# Mutating a nanobody against a Thalassolituus cyclophilin-like protein

The target, a cyclophilin-like domain-containing protein from unclassified Thalassolituus (possibly one domain of it): MTVNKDILRGNQMTVPVIIEVGAIEIPAILNDTVTAAAFAEQLPFTVRVSRYEHDYCGSADDLPCDTSQLRDGWSNGDIGYGAGYFSILFSGEDESAVYKDMMIIGHVDEAYLERIAKLDASLTVTVRRT

The starting binder, a 123-residue nanobody: QVQLQESGGGLVQAGSSLRLACAATGSSIDRYDLGWYRQAPGKQRGMVAIIDFMGDTKYADSVKGRFTISRDNAKNTVYLQMNSLKPEDTATYYCHAEPGGPFRRSSGEADYWGQGTQVTVSS

In silico complex, binder last:
């Protein structure tokens, strides 16, 4: 079995994924955080989420976290994973700086943000590798 | 910003009931964990009841079975139903809100307290 040399030489970059919501497939990319790597190892991941003012959020088991990778606030499209929750943050970035120590594990294709904001109030979300 | 205003406190006899309300303005509470805390003179402020944004509750042992926290997100209000009141429940009761979800901690700007409402229970 041939090992990918880019991975072994520290070219451990982003992981493309698909977020499935019914018949809709939303492209996303997982980043290179410790939590994102652990999340990628458990794919496919299925969670029931509800819509709130700025995100879709549902309960999720804890994953390993490198606290040096936490950041304050979010950009619209960010995927959060921590404190017992999975979250897709679709709005509110300008007001988000007051929220500290966020684990951001990825980002959805921003072309889909308007569609995401109009989805049903409750969804079953499946995240899978491309 | 969220502003919280408590109401419903007062002077009552032991064994009576009271319902506290905490009305929020400025933002929706539906993504917030909400709580009631109380402080008697000379004591530290202590948790009474918490209801998270998903509706799960936690109570201090001293109030279990007597107090019920609830939330009405459509009215942007959190309540504390207090039954079988005892003199030891006498305190200033404070409403608290902080964002729920993937946050490990919130800043002071995202963490809100009301001014408090006095509950006095006479024997």
């Amino acid at each position: 079995m041939t090992v990918n040399k880019d991975i072994l030489r520290g070219n451990q970059m982003t992981v493309p994924v698909i977020i499935e919501v019914g018949a809709i497939e939303i492209p996303a990319i997982l980043n290179d955080t410790v939590t994102a790597a652990a999340f990628a190892e458990q794919l496919p991941f299925t969670v029931r989420v509800s819509r709130y003012e700025h995100d879709y959020c549902g309960s999720a088991d804890d994953l390993p976290c490198d606290t040096s990778q936490l950041r304050d606030g979010w950009s619209n499209g960010d995927i959060g994973y921590g404190a017992g929750y999975f979250s897709i943050l679709f709005s509110g970035e300008d007001e988000s700086a007051v929220y500290k120590d966020m684990m951001i594990i990825g980002h959805v294709d921003e072309a889909y943000l308007e569609r995401i904001a109009k989805l049903d109030a409750s969804l079953t979300v499946t995240v899978r590798r491309t | 910003q969220v502003q919280l205003q408590e109401s419903g406190g007062g002077l009552v006899q032991a064994g009576s009931s009271l319902r506290l309300a905490c009305a929020a303005t400025g933002s929706s509470i539906d993504r917030y964990d909400l709580g009631w805390y109380r402080q008697a003179p000379g004591k530290q402020r202590g948790m009474v009841a918490i209801i998270d944004f998903m509706g799960d509750t936690k109570y201090a042992d001293s109030v279990k079975g007597r107090f019920t926290i609830s939330r009405d997100n459509a009215k942007n209000t959190v309540y504390l139903q207090m039954n079988s009141l005892k003199p030891e429940d006498t305190a200033t009761y404070y409403c608290h809100a902080e964002p729920g979800g993937p946050f490990r901690r919130s800043s002071g700007e995202a963490d809100y307290w009301g001014q408090g409402t006095q509950v006095t229970v006479s024997s």

The site spanned strands and loops of the target. The binder's first two recognition loops, CDR1 and CDR2, met target strand residues Y52, D55, C57, G58 and Y85, while CDR3 lay mainly along the target loop from V98 to M102. Numbering is sequential along each chain, not by an antibody scheme, and residues are the binder's unless marked as the target's.

Every structure and binding effect described here was predicted by computation, not measured.

## 1. M54Y

M54, in CDR2, rested against target G58 and Y85. Set against the starting design, the M54Y mutant was predicted to be a weaker binder. It could not be placed reliably on the target, so its contacts were unknown. A rigid ring may have fitted less easily than flexible methionine.

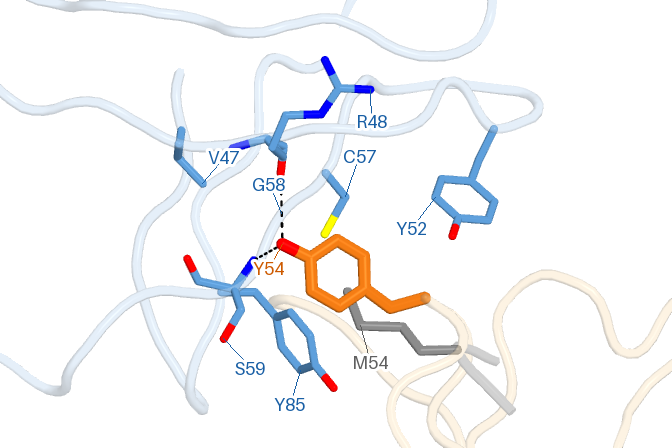
M54Y near target G58, S59 and Y85, with the old side chain gray, the new one orange and target residues blue. These views use one predicted model apiece and draw its polar contacts as dashes; the discussion ignores those that don't recur across predictions.

## 2. E109F

E109, in CDR3, only grazed target V98. For E109F, predicted binding was essentially unchanged. The phenylalanine found no lasting partner. Elsewhere, F103 gained target L89, while R104 lost its packing against target C65, L70 and D101. Position 109 was probably too peripheral for a hydrophobic ring to help.

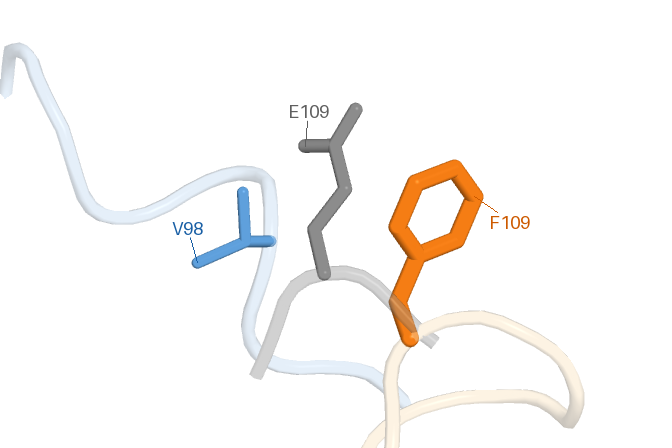
E109F beside target V98.

## 3. F53Y

F53, in CDR2, lay against target Y52, C57 and Y85. F53Y was modelled as likely to bind more loosely than the best design so far. No dependable pose emerged. Tyrosine adds only a hydroxyl, which may have lacked room or a hydrogen-bond partner.

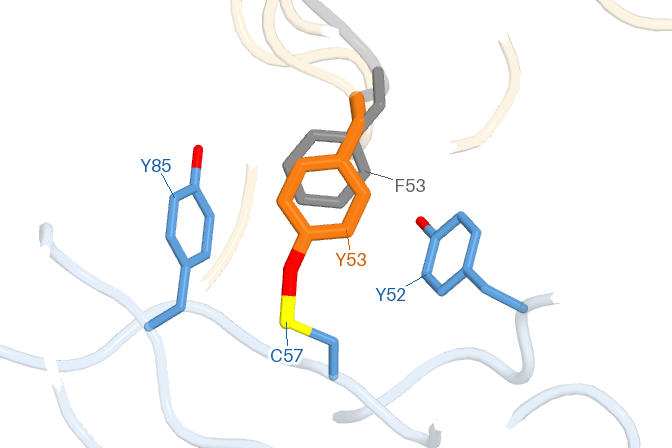
F53Y among target Y52, C57 and Y85.

## 4. P99I

P99, in CDR3, packed against target Y99. The P99I mutant was predicted to be about as good a binder as the best design so far. Isoleucine kept that contact and P102 gained target Y85, while packing of R105 on target D101 and S107 on target K100 disappeared. Proline's backbone constraint therefore seemed dispensable here.

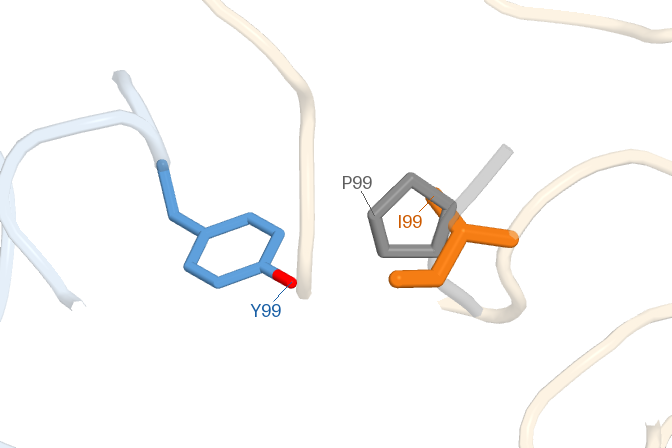
P99I beside target Y99.

## 5. F53Y+G101I+F103S

F53 touched target Y52, C57 and Y85. In CDR3, G101 brushed target A83 and Y85, and F103 sat against target Y99 and M102. The predicted change was a large decrease in binding, and the pose was uncertain. F53Y had already been unfavorable alone. Crowding at 101 or losing the ring at 103 may have added to the cost.

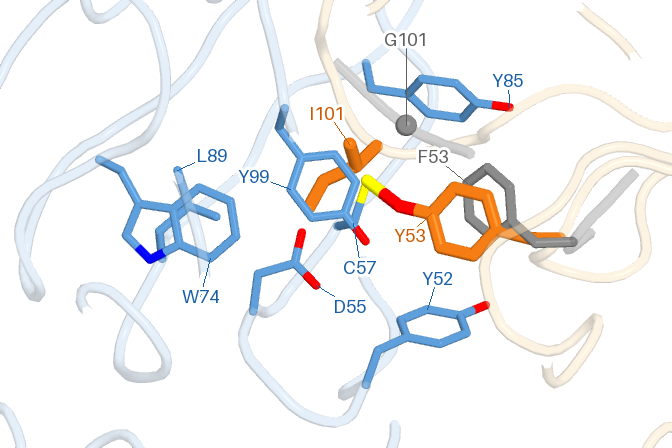
F53Y and G101I with target Y52, C57, W74 and Y85.

## 6. F103W

F103 leaned on target Y99 and M102. F103W was computed to be roughly on par with the best design so far. Tryptophan kept both partners and added target S87, and P102 gained target Y85. However, R104 lost target C65 and L70, and R105 stopped packing on target D101. Gains and losses may have cancelled.

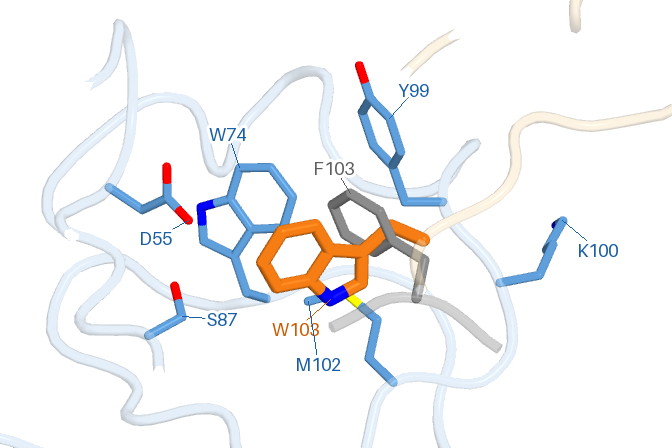
F103W with target S87, Y99 and M102.

## 7. F53L

The ring of F53 contacted target Y52, C57 and Y85. Against the best design so far, still the starting sequence, F53L was predicted to be a far stronger binder, and it was carried forward.

Leucine packed on target Y85 and hydrogen-bonded to it through the backbone. D33 gained a hydrogen bond to target Y85, D56 gained one to target S59, and M54 reached target C57, although some CDR3 packing was lost. The smaller, still hydrophobic side chain probably let its neighbors settle against the strands. A mutation can matter through the contacts it allows other residues to make.

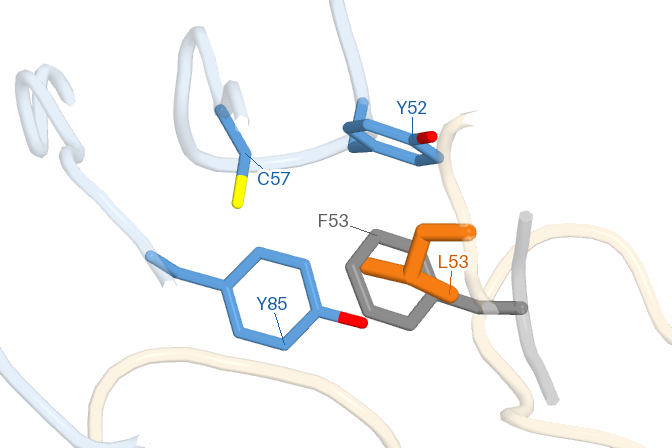
F53L among target Y52, C57 and Y85.

## 8. F103Y

F103 still lay against target Y99 and M102. For F103Y, predicted binding decreased. Tyrosine retained both partners, and P102 gained target Y81 and G82. However, M54 lost target C57, and R105 lost its packing and backbone hydrogen bond with target K100. Accommodating the hydroxyl may have shifted the loop.

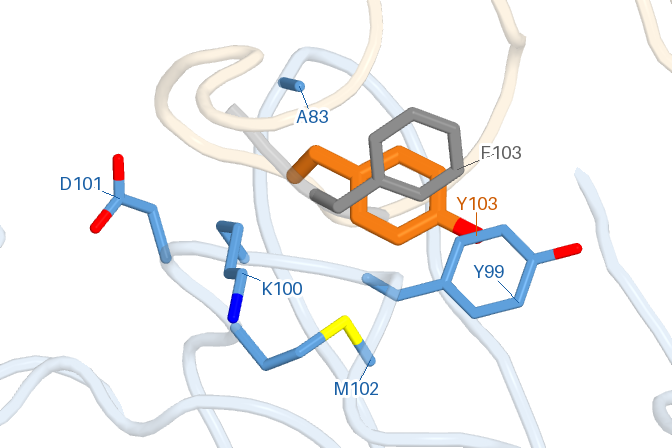
F103Y with target Y99, K100 and M102.

## 9. G100N

G100, in CDR3, made only glancing contact with target Y85. G100N was modelled as likely to bind far more loosely than the best design so far. Its placement was unreliable. Glycine permits tight spacing and unusual backbone angles, and the loop may have needed either.

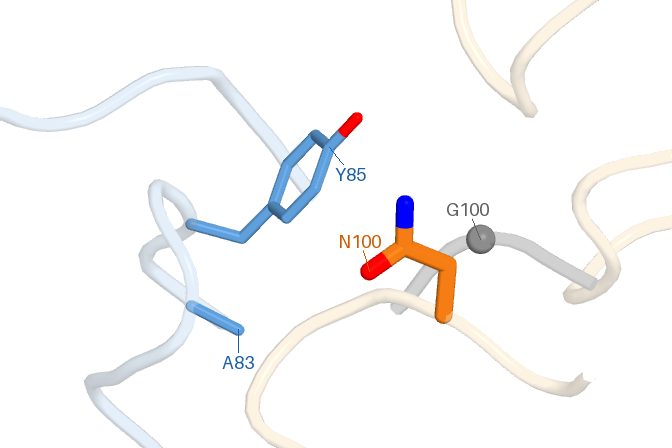
G100N near target A83 and Y85.

## 10. G101V+R104E+R105F

G101 skimmed target G82, A83 and Y85. R104 and R105 both formed backbone hydrogen bonds with target K100. R104 also packed on target D101, while R105 packed on target K100 and formed a salt bridge with target D101.

Set against the best design so far, this mutant was predicted to be a far weaker binder. No trustworthy pose was available to explain why. Bulk at 101 or a negative charge near target D101 could have contributed, but neither was isolated.

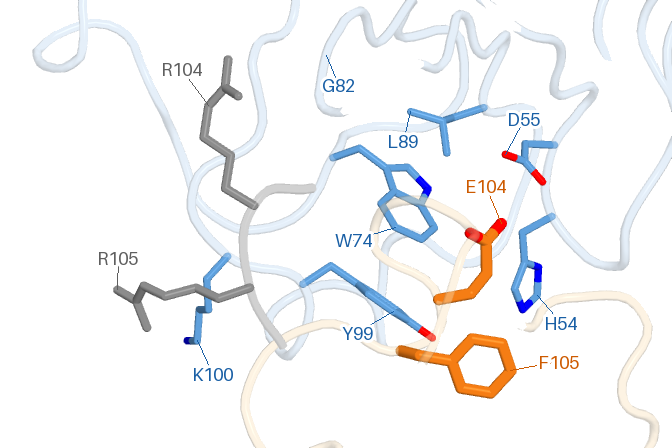
R104E and R105F, laid onto the earlier design's pose, with target W74, Y99 and K100.

## 11. F103W

F103 contacted target Y99 and M102, now in a binder carrying L53. The predicted change for F103W was an increase in binding, and the mutation was kept. Tryptophan held both partners and reached target W74, so its broader ring plausibly covered more hydrophobic surface. The same mutation had been neutral in mutant 6, suggesting that its value depended on how position 53 seated the binder.

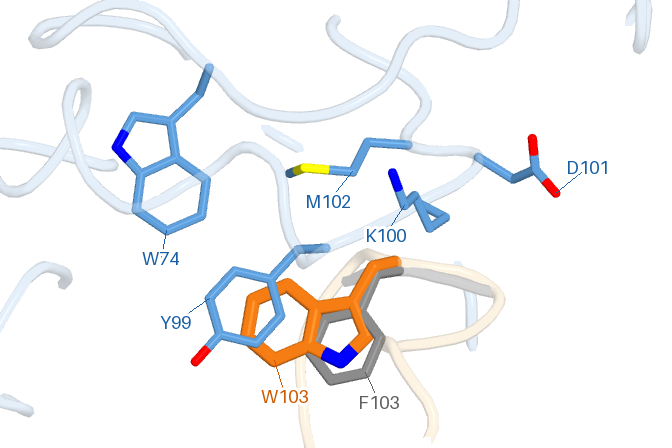
F103W with target W74, Y99 and M102.

## 12. L53F+W103F+R104G

L53 touched target Y52 and Y85, and W103 touched target W74, Y99 and M102. R104 packed on target L70 and D101 and paired its backbone with target K100 and D101. This mutant was computed to bind far more loosely than the best design so far.

Both phenylalanines made packing contacts, but G104 kept only the backbone bond to target K100. Hydrogen bonds from D33 to target Y85 and R105 to target K100 vanished. D30 bonded to the backbone of target E53, bringing like charges together. Undoing two favorable mutations could explain the decline, leaving glycine's share unknown.

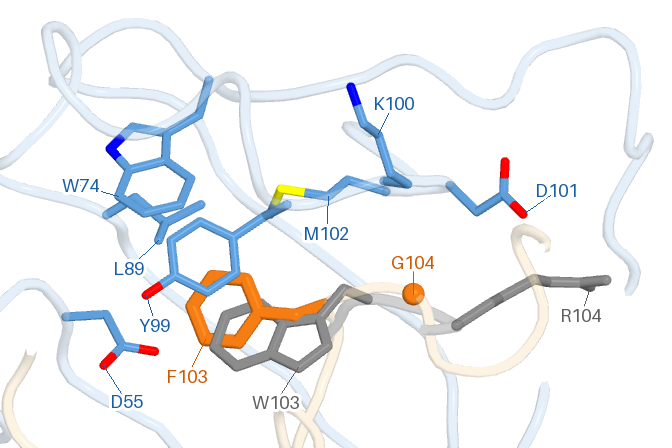
W103F and R104G with target W74, Y99, K100 and D101.

## 13. L53W

L53 nestled against target Y52 and Y85, with a backbone hydrogen bond to the latter. Compared with the best design so far, L53W was predicted to be a far weaker binder. Its pose remained unresolved, but the outcome fitted the idea that aromatic rings were too bulky here.

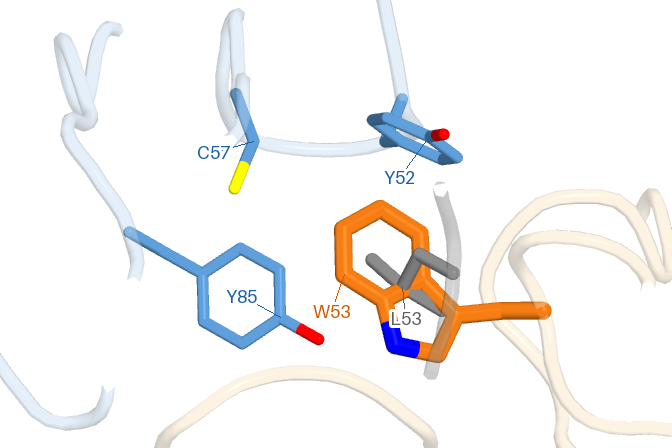
L53W among target Y52, C57 and Y85.

## 14. R105E

R105 formed a salt bridge with target D101, besides packing and pairing backbones with target K100. For R105E, predicted binding showed no clear change, and the mutation was not kept. Glutamate retained the backbone bond despite facing the like charge of target D101, and S107 gained packing on target V98. The backbone probably mattered more than the salt bridge, as can happen when water screens surface charges.

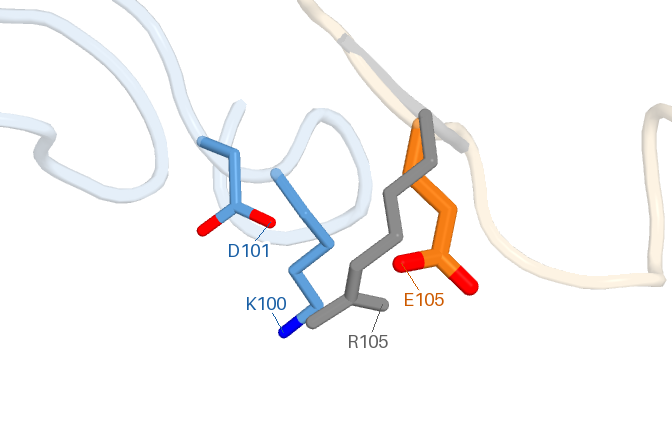
R105E beside target K100 and D101.

## 15. L53F+S106F+S107R

L53 contacted target Y52 and Y85. In CDR3, S106 rested on target Y99, and S107 paired backbones with target V98. The mutant was modelled as likely to bind far more loosely than the best design so far, and it had no reliable pose. Restoring F53 was a plausible cause by itself, so the larger residues at 106 and 107 could not be judged separately.

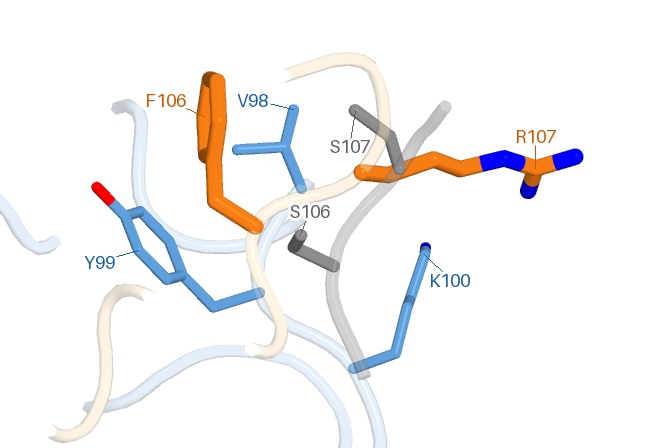
S106F and S107R with target V98, Y99 and K100.

## 16. R31Q+L53D+R104S

R31, in CDR1, packed on target Y52 and formed a salt bridge with target D55. L53 met target Y52 and Y85, and R104 met target L70, K100 and D101. Against the best design so far, this mutant was predicted to be a far weaker binder. Its contacts could not be established. Placing aspartate against aromatic rings may have been costly, as may removing either arginine.

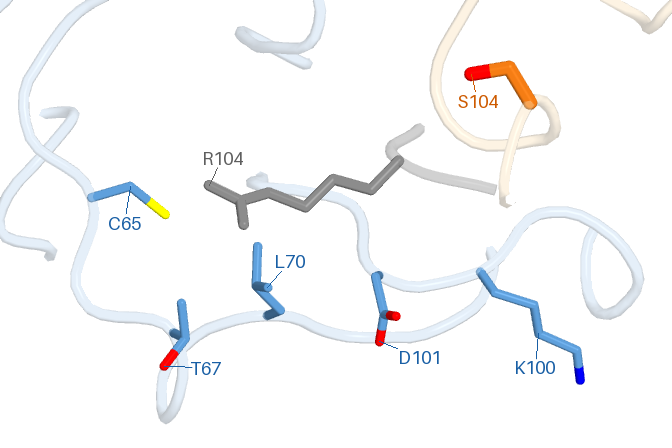
R104S, laid onto the earlier design's pose, with target L70, K100 and D101.

## 17. D52N+P99L+R105E

D52, in CDR2, lay against target Y85, and P99 against target Y99. R105 engaged target K100 and D101. The predicted change was an increase in binding, and all three mutations were carried forward.

N52 stayed on target Y85 and added a hydrogen bond to target S59. L99 scarcely reached target Y99, while E105 kept the packing and backbone bond with target K100, close to the like charge of target D101. Because R105E alone had been neutral, the new hydrogen bond was a plausible explanation, but no mutant isolated D52N.

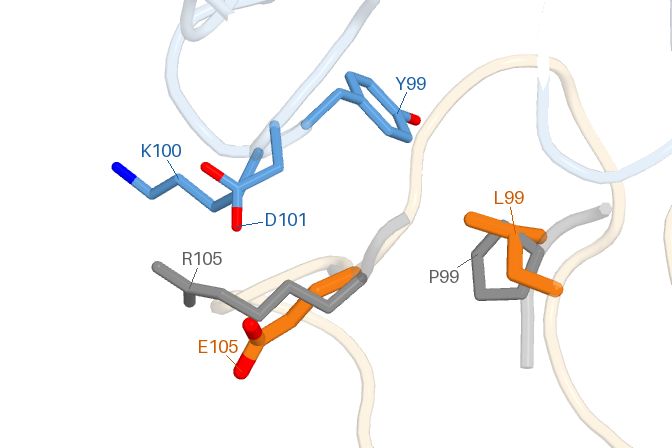
R105E and P99L with target Y99, K100 and D101.

## 18. L53F+W103F+E105L

L53 contacted target Y52 and Y85, W103 contacted target Y99 and M102, and E105 held target K100. This mutant was computed to bind far more loosely than the best design so far.

The phenylalanines kept those partners, and F53 even retained the backbone bond to target Y85. L105 traded target K100 for target Y99, and N52 lost its bond to target S59. R104 exchanged its backbone bond with target D101 for a salt bridge, and P102 gained target Y81 and G82. The lost hydrogen bonds may have outweighed the gains, though no single mutation could be blamed.

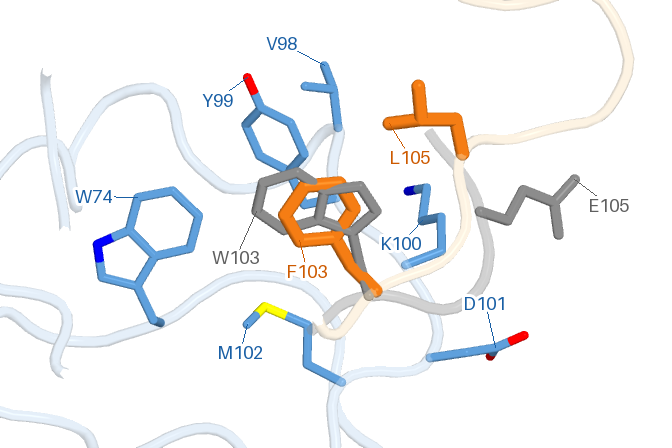
W103F and E105L with target Y99, K100, D101 and M102.

## What this target wants from a binder

The best design overall was mutant 17: QVQLQESGGGLVQAGSSLRLACAATGSSIDRYDLGWYRQAPGKQRGMVAIINLMGDTKYADSVKGRFTISRDNAKNTVYLQMNSLKPEDTATYYCHAELGGPWRESSGEADYWGQGTQVTVSS

It carried D52N+F53L+P99L+F103W+R105E and was predicted to bind far better than the start, with a confidently modelled interface.

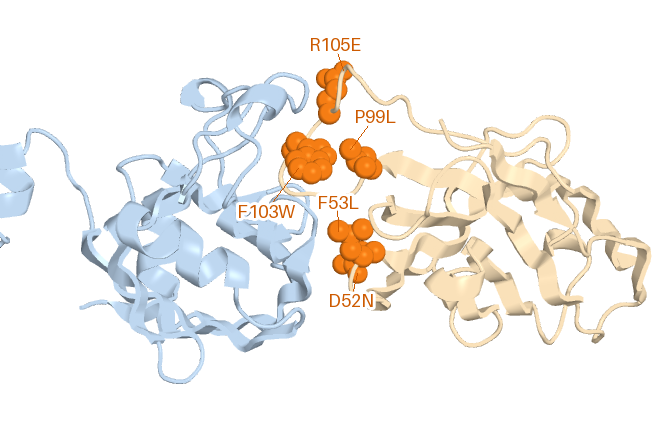
The final complex, with the target pale blue, the binder pale orange and side chains that differ from the start as orange spheres.

At the target's strands, the predictions favored a compact hydrophobic residue at binder position 53, with leucine against target Y52 and Y85. Flexible methionine was preferred to tyrosine at 54. Polar neighbors completed the patch: D33 bonded to target Y85, N52 and D56 bonded to target S59, and R31 paired with target D55, although none of these was tested alone.

At the target's loop, the predictions favored tryptophan at 103 against target Y99 and M102, provided L53 was present. Its contact with target W74 did not persist in the final design. Positions 104, 105 and 107 supplied backbone hydrogen bonds along that loop. Position 105 tolerated charge reversal, and 99 and 109 also accepted substitutions.

The predictions argued against aromatic residues at 53, tyrosine at 54 or 103, and asparagine in place of G100. Keeping G101 and R104 also looked prudent, though they were changed only alongside other mutations.